Mutating a nanobody against a JetD domain protein

The starting design was a 113-residue nanobody modelled against a Wadjet anti-phage system JetD domain-containing protein from Gammaproteobacteria. Structures and effects on binding here are all computational predictions, not measurements.

Target: MLPFKRIRLTTSELAETSLPGSRLLVVENEQCVHLLPETLPDTLAVLGAGLDLQWLASAHLAGKQIAYWGDMDTWGLLMLARARHHQPAVEALLMDRELFDQHSLGSAVVEPAKAQELAPEGLMTDEADFYRYLLAQERGRLEQEYLPRRQVEQAISKWFGESVAPAHPERTA

Starting nanobody: EVQLVESGGGVVQPGGSLRLSCVASRISFRNYLMAWYRQTPGNQRDWLATISDGIPLAYADSVKGRFTVSRDNAKNTVYLQMNSLRPEDTALYYCRDGSRHYWGQGTLVTVSS

The predicted pose of the binder on its target:
């Protein structure tokens, strides 16, 4: 899979298409393509996912390792929960309170409209606590593109590295 | 750092059962997303099941009805009960911390036909 091949697809086309690779990285904001590593071994990145995540339920995705990376705001966490509703295997990437707090002073802005009052179903306890924290912040939105490239690259590499190792630590069948 | 240690693998006959365990070394935030995967020869790791607080239990279609994931938070342990095992279930089984992106070392299950 070449990480530079960019194809625009509808969500219907995504749902109907067998996607290559063992890993899927879903990125909310397509402008974040410049933050991704130059190579994404055995991984397809889908950027600009928007609000329509029903395609994540596709049987073509069975077995894949899947991550979601969105803005750190109430909408981003709602969309994480929505992604898990469609695809229970989804893991959050770069969406946690510690990372938010590292960058909030310099880069957080007001979230123009909050997603909902209660933390959405489908968030883990720490993620729901983070949702409530963001809901209480005057400047409760940290956009993906304001994260340093090195931090993004390190997080993606950690998510890959152990799952990509072709020689498994101990055993082969 | 989170360390995950799987155990309970072994050799069983078709139709048999095994219970896998995964012990996590850290408990400060014990509501992490935990999952089971398996890897067959020549293939990628496949997701099997996910368990977390706040998220309904979920299973891959290939194991639904035969496998059950559970958690004992007091022991910081996740279990995979595997019933009605088939030769196709022969694989290296991995525990995953999906919140902090750690893998265990794996435990081998062999179903002899």
């Amino acid at each position: 899979m070449l990480p530079f091949k960019r194809i625009r697809l509808t969500t219907s086309e995504l749902a109907e298409t067998s996607l290559p690779g063992s890993r899927l990285l879903v990125v909310e904001n397509e402008q974040c393509v410049h933050l991704l590593p130059e190579t994404l071994p055995d991984t397809l990145a889908v950027l600009g996912a928007g609000l329509d995540l029903q395609w994540l339920a596709s049987a073509h995705l069975a077995g894949k390792q899947i991550a979601y990376w969105g803005d750190m705001d109430t909408w981003g966490l709602l969309m994480l929960a929505r992604a898990r509703h469609h695809q229970p295997a989804v893991e959050a990437l770069l969406m946690d309170r510690e990372l938010f707090d590292q960058h909030s002073l310099g880069s957080a802005v007001v979230e123009p409209a909050k997603a909902q009052e209660l933390a959405p179903e489908g968030l883990m306890t720490d993620e729901a606590d983070f949702y409530r924290y963001l809901l209480a912040q005057e400047r409760g939105r940290l956009e993906q593109e304001y994260l340093p490239r090195r931090q993004v690259e390190q997080a993606i590499s950690k998510w890959f590295g152990e799952s990509v190792a072709p020689a498994h630590p101990e055993r082969t069948a | 750092e989170v360390q995950l240690v799987e155990s309970g693998g072994g050799v069983v006959q078709p139709g048999g059962s095994l219970r896998l365990s995964c012990v996590a070394s850290r408990i400060s935030f014990r509501n992490y997303l935990m999952a089971w995967y398996r890897q067959t020869p020549g293939n990628q790791r496949d997701w099997l099941a996910t368990i977390s607080d706040g998220i309904p239990l979920a299973y891959a279609d290939s194991v639904k009805g035969r496998f059950t994931v559970s958690r004992d938070n007091a022991k910081n342990t996740v279990y995979l009960q595997m019933n009605s095992l088939r030769p196709e279930d022969t694989a290296l089984y991995y525990c995953r911390d999906g919140s902090r992106h750690y893998w265990g070392q794996g435990t081998l299950v062999t179903v002899s036909s």

Numbering is sequential along each chain, not an antibody scheme. The nanobody's CDR1 and CDR2 lay around the target's Arg84 and Gly122–Met124 loop, its framework Trp47 covered target Pro88 and Ala89, and CDR3 reached target Glu91, Lys158 and Trp159. Mutations are always in the nanobody, and the residues they contact are the target's. Each mutant was built on and compared with the template, meaning the best design so far.

The first mutant combined Ala58→Gly in CDR2 with His101→Trp in CDR3. Ala58 rested on Pro88, while His101 hydrogen-bonded to Glu91 and the Ala92 backbone and lay against Trp159. The binder ended up much weaker in the prediction, with no reliable pose. Glycine gives up a methyl group and tryptophan needs more room, so either could have been responsible.

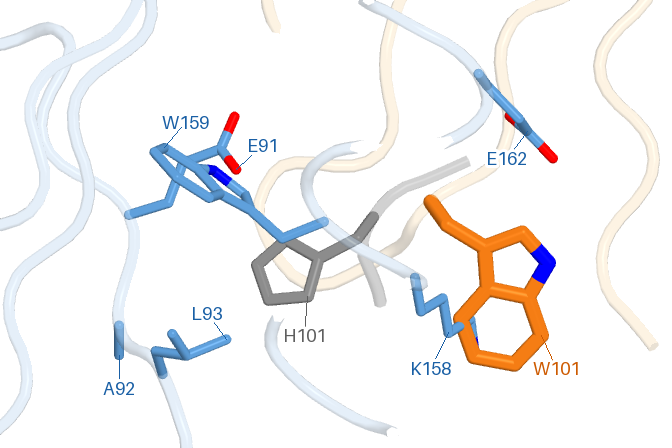
His101→Trp overlaid on the template's pose near Glu91 and Trp159, with the old side chain gray, the new one orange and target residues blue. Each close-up shows one of several predicted models, with close polar atoms joined by dashes; the text counts only contacts that most of the models share.

Next came Tyr32→Trp in CDR1 and Arg96→Thr in CDR3. Tyr32 grazed Met124 and Asp126, and Arg96 formed a salt bridge with Glu91. The pair was predicted to be very unfavorable for binding, and the complex could not be placed with confidence. Short, neutral threonine cannot replace that salt bridge, a plausible cause, though the tryptophan may also have mattered.

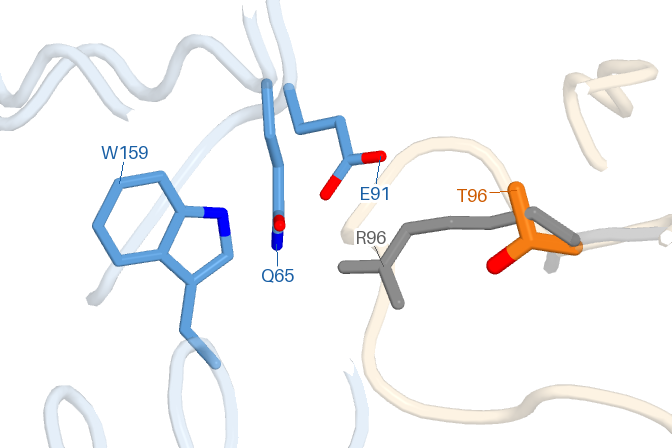
Arg96→Thr overlaid on the template's pose near Gln65, Glu91 and Trp159.

Leu33→Gln in CDR1 was paired with Gly98→Thr in CDR3. Leucine leaned on Met124, and glycine only brushed Glu91. With these introduced, modelled binding weakened. Gln33 still met Met124 and Thr98 pressed against Glu91, but His101 lost its packing there. A polar amide may suit methionine poorly, or threonine may have crowded the histidine.

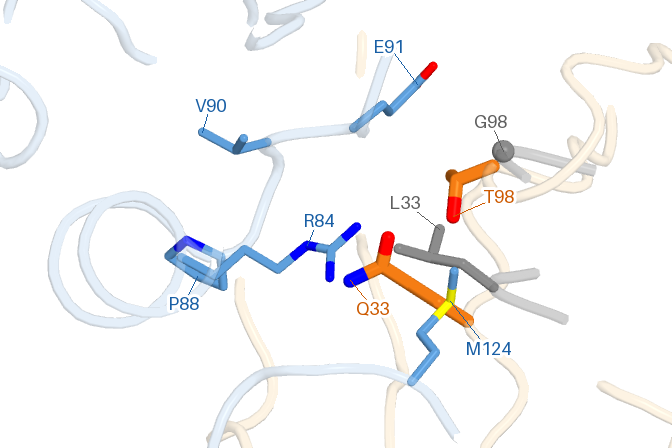
Leu33→Gln and Gly98→Thr with Arg84, Glu91 and Met124.

His101→Phe changed only the ring that hydrogen-bonded to Glu91 and Ala92. This gave a stronger predicted binder and became the template. Phe101 lay against Glu91, Leu93, Lys158 and Trp159, apparently gaining more from nonpolar surface, including the carbon part of lysine, than it lost in hydrogen bonds. In CDR2, Asp53 also gained backbone hydrogen bonds with Thr125, and Ile55 reached Leu123.

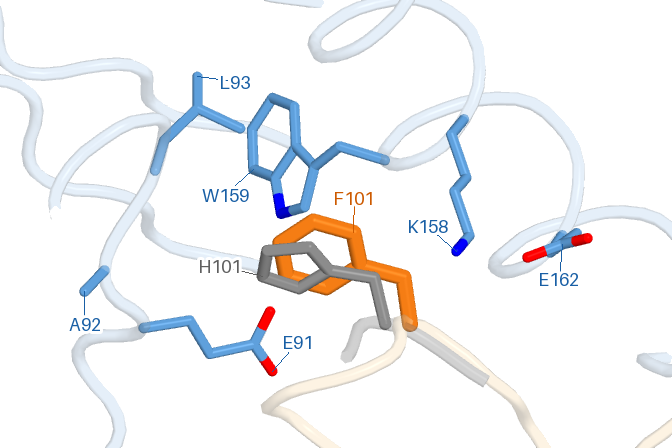
His101→Phe among Glu91, Leu93, Lys158 and Trp159.

Gly98→Leu put a large side chain where glycine had skimmed Glu91. It was computed to be strongly unfavorable, leaving no dependable pose. Leucine may not have fitted with the loops arranged as they were in this template.

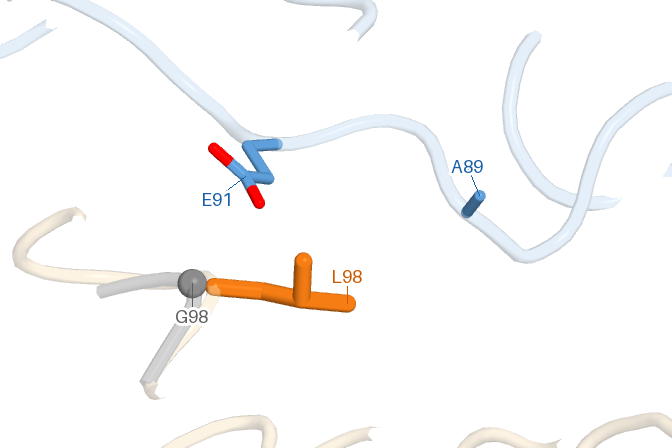
Gly98→Leu overlaid on the template's pose beside Ala89 and Glu91.

Leu33→Phe came with Ile55→Met. Leu33 touched Met124, while Ile55 lay along Arg84 and Gly122–Met124. Predicted binding improved, and both were carried forward. Phe33 reached Arg84 and Glu91 as well as Met124. Met55 kept Arg84, Gly122 and Leu123 but left Met124, and Asp53 lost a backbone hydrogen bond to Thr125. The broader ring and flexible methionine may have filled this region better, but their contributions could not be separated.

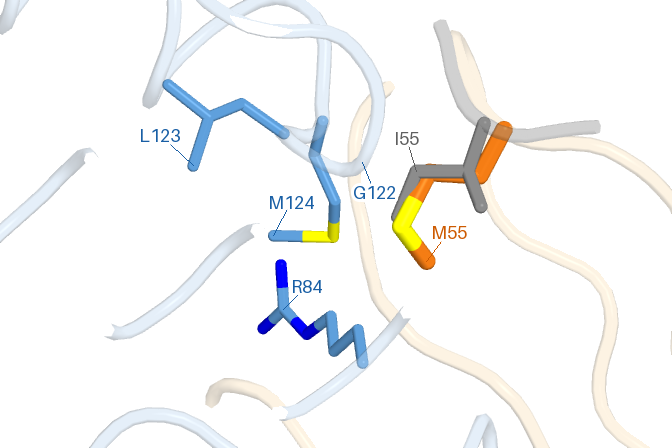
Ile55→Met beside Arg84, Gly122, Leu123 and Met124.

Phe29→Ser in CDR1 was combined with Gly98→Leu. Phe29 had no lasting target contact, and Gly98 remained at the edge of Glu91. The result was a far weaker predicted binder without a trustworthy pose. Leu98 had already done this alone, so little could be concluded about serine.

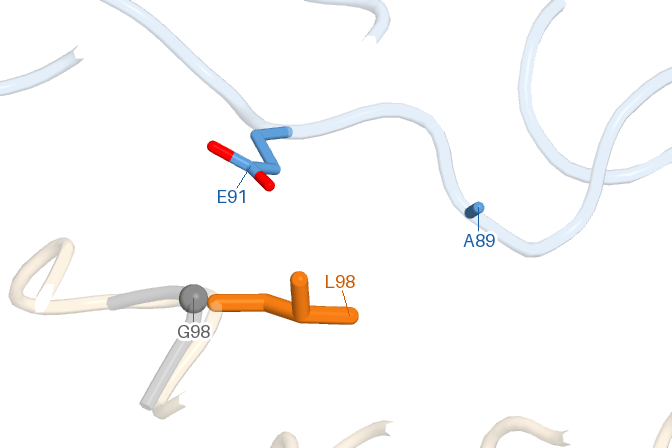
Gly98→Leu near Ala89 and Glu91.

Another mutant carried Phe33→Tyr and Ser99→Asp. Phe33 sat against Arg84, Glu91 and Met124, and CDR3's Ser99 just reached Met124. The combination was highly unfavorable in the model, which found no convincing pose. Burying a hydroxyl or adding negative charge near Glu91 could each have been costly.

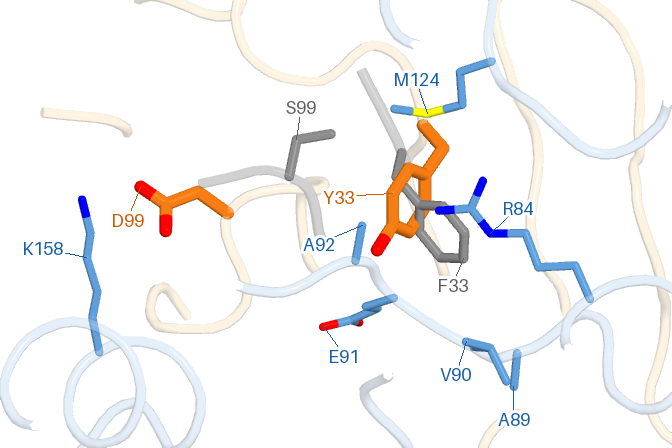
Phe33→Tyr and Ser99→Asp overlaid on the template's pose near Arg84, Glu91 and Met124.

Thr50→Trp enlarged a CDR2 residue that lightly touched Pro88 and Ala89. Expected binding fell sharply, and the pose became uncertain. The indole was probably too large for the space beside this loop. A light contact need not mean there is a cavity to fill.

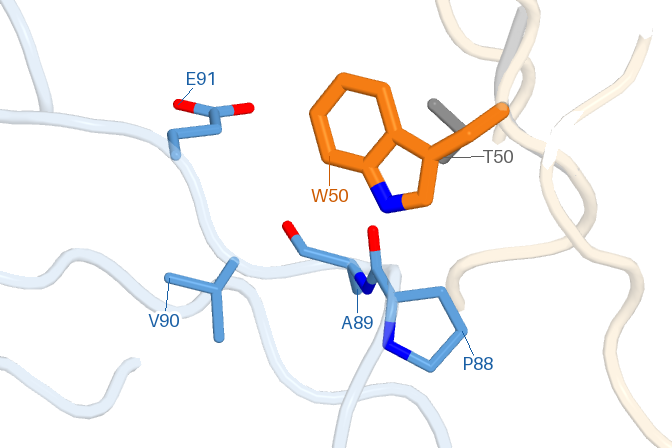
Thr50→Trp overlaid on the template's pose beside Pro88 and Ala89.

Met55→Ile and Phe101→His restored two starting residues. Met55 contacted Arg84, Gly122 and Leu123, while Phe101 occupied the Leu93 and Trp159 patch. The binder came out much weaker computationally, with no settled pose. This agreed with the earlier preference for Phe101, and showed that Phe33 alone did not sustain the predicted gains.

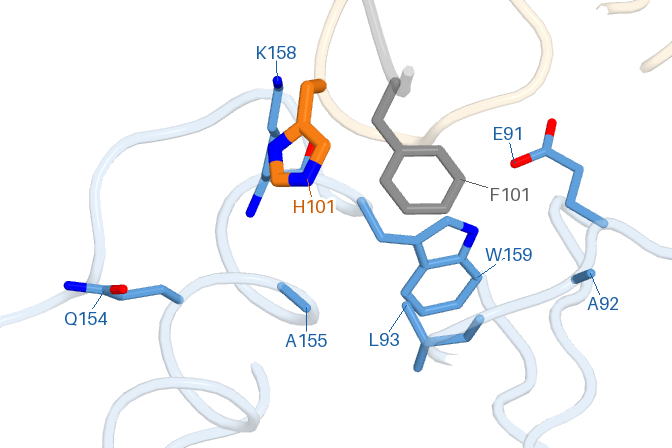
Phe101→His overlaid on the template's pose near Glu91, Leu93 and Trp159.

Asp53→Leu was tried with Arg100→Tyr in CDR3. Asp53 hydrogen-bonded to Thr125 through backbone and side chain, whereas Arg100 hardly met Lys158. The pair was predicted to be very unfavorable, with no credible pose. Leucine cannot make the side-chain hydrogen bond, though tyrosine's effect was not isolated.

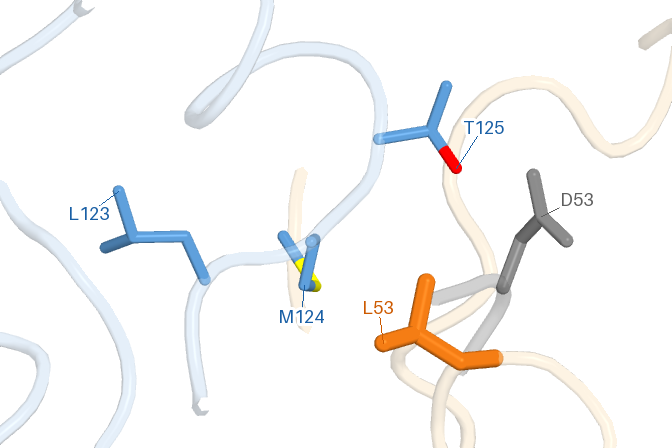
Asp53→Leu next to Leu123, Met124 and Thr125.

Gly98→Ser and Phe101→Val altered the glycine bordering Glu91 and the ring against Leu93, Lys158 and Trp159. Modelled binding weakened greatly, and no firm pose emerged. Valine is hydrophobic but was perhaps too short to span the patch, and serine may have disturbed the loop.

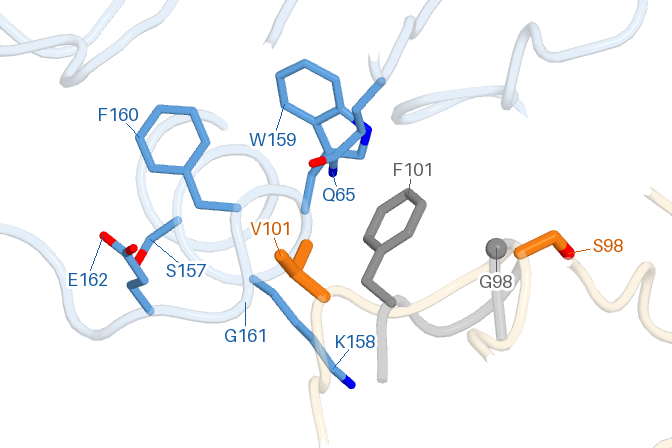
Phe101→Val and Gly98→Ser overlaid on the template's pose, with Gln65, Lys158 and Trp159.

Ser52→Thr in CDR2 accompanied Phe101→Trp. Ser52 rested on Met124, and Phe101 on the Leu93 and Trp159 patch. This made a far weaker predicted binder whose placement was unreliable. Both mutants containing Trp101 fared badly, suggesting an oversized ring, but each carried another mutation.

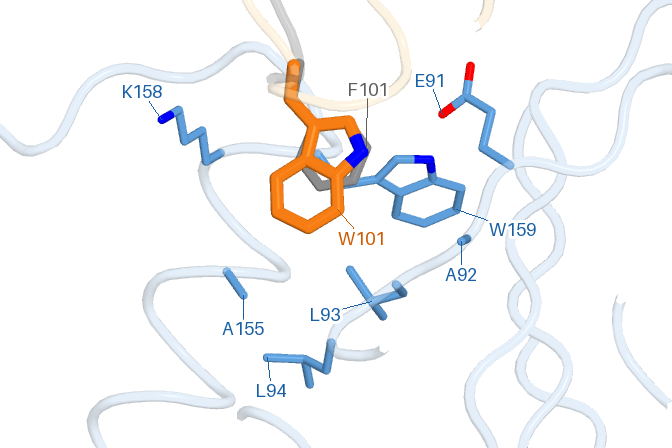
Phe101→Trp among Glu91, Leu93, Lys158 and Trp159.

Gly98→Leu was then tested alone on the template containing Phe33 and Met55, again replacing a marginal contact with Glu91. It was predicted to be strongly unfavorable, with no well-defined pose. Those two residues evidently had not helped accommodate leucine.

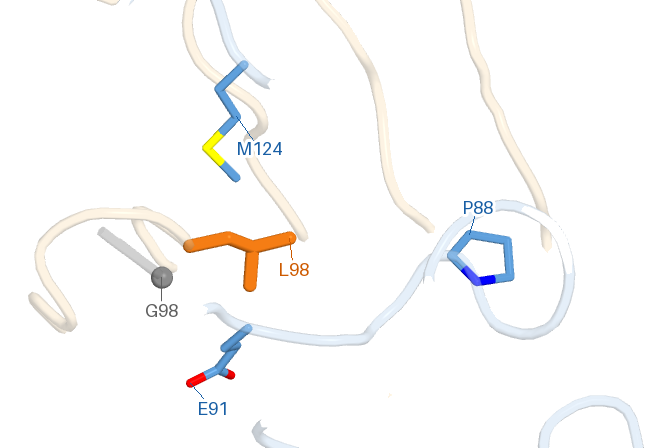
Gly98→Leu with Pro88, Glu91 and Met124.

Leu57→Pro in CDR2 was combined with Gly98→Leu. Leu57 had no persistent target contact, and Gly98 only grazed Glu91. With both introduced, predicted binding improved, and both were kept. The pose shifted: Leu98 nestled against Ala89 and Glu91, Arg96 gained contact with Gln65, and framework Gln44 left Ser22. Proline was the only difference from the preceding mutant, yet it had no steady target contact either, so contacts do not explain its effect. It may have constrained CDR2 in a way that favored a pose with room for leucine. It was never tested alone.

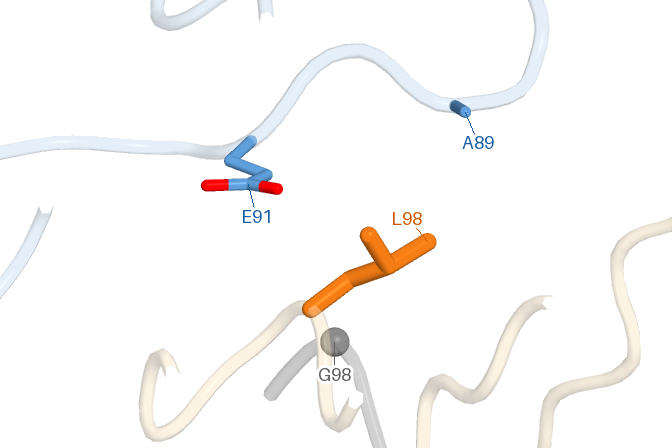
Gly98→Leu alongside Ala89 and Glu91.

That mutant was the best overall, with a confidently modelled interface and far better predicted binding than the start. It carried Leu33→Phe, Ile55→Met, Leu57→Pro, Gly98→Leu and His101→Phe.

Final nanobody: EVQLVESGGGVVQPGGSLRLSCVASRISFRNYFMAWYRQTPGNQRDWLATISDGMPPAYADSVKGRFTVSRDNAKNTVYLQMNSLRPEDTALYYCRDLSRFYWGQGTLVTVSS

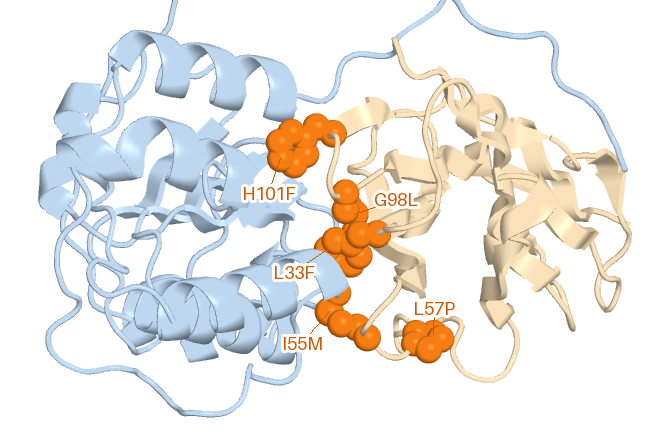
The final complex, with the target pale blue, the nanobody pale orange and side chains that differ from the start as orange spheres.

For this target, the predictions favored nonpolar packing framed by polar contacts. The clearest preference was phenylalanine at nanobody position 101, against target Leu93, Lys158 and Trp159. Nanobody Phe33 and Met55 together covered target Arg84 and the Gly122–Met124 loop, while Trp47 and the smaller Thr50 and Ala58 covered target Pro88 and Ala89. The polar contacts retained were nanobody Arg96's salt bridge with target Glu91, and hydrogen bonds from nanobody Asp53 and Asn31 to target Thr125 and Asp126, respectively.

The predictions argued against tryptophan at nanobody position 50, and favored Leu98 only alongside Pro57. More tentatively, since these came from paired mutations, they argued against valine or tryptophan at 101, polar side chains at 33, aspartate at 99, and replacing Arg96 or Asp53.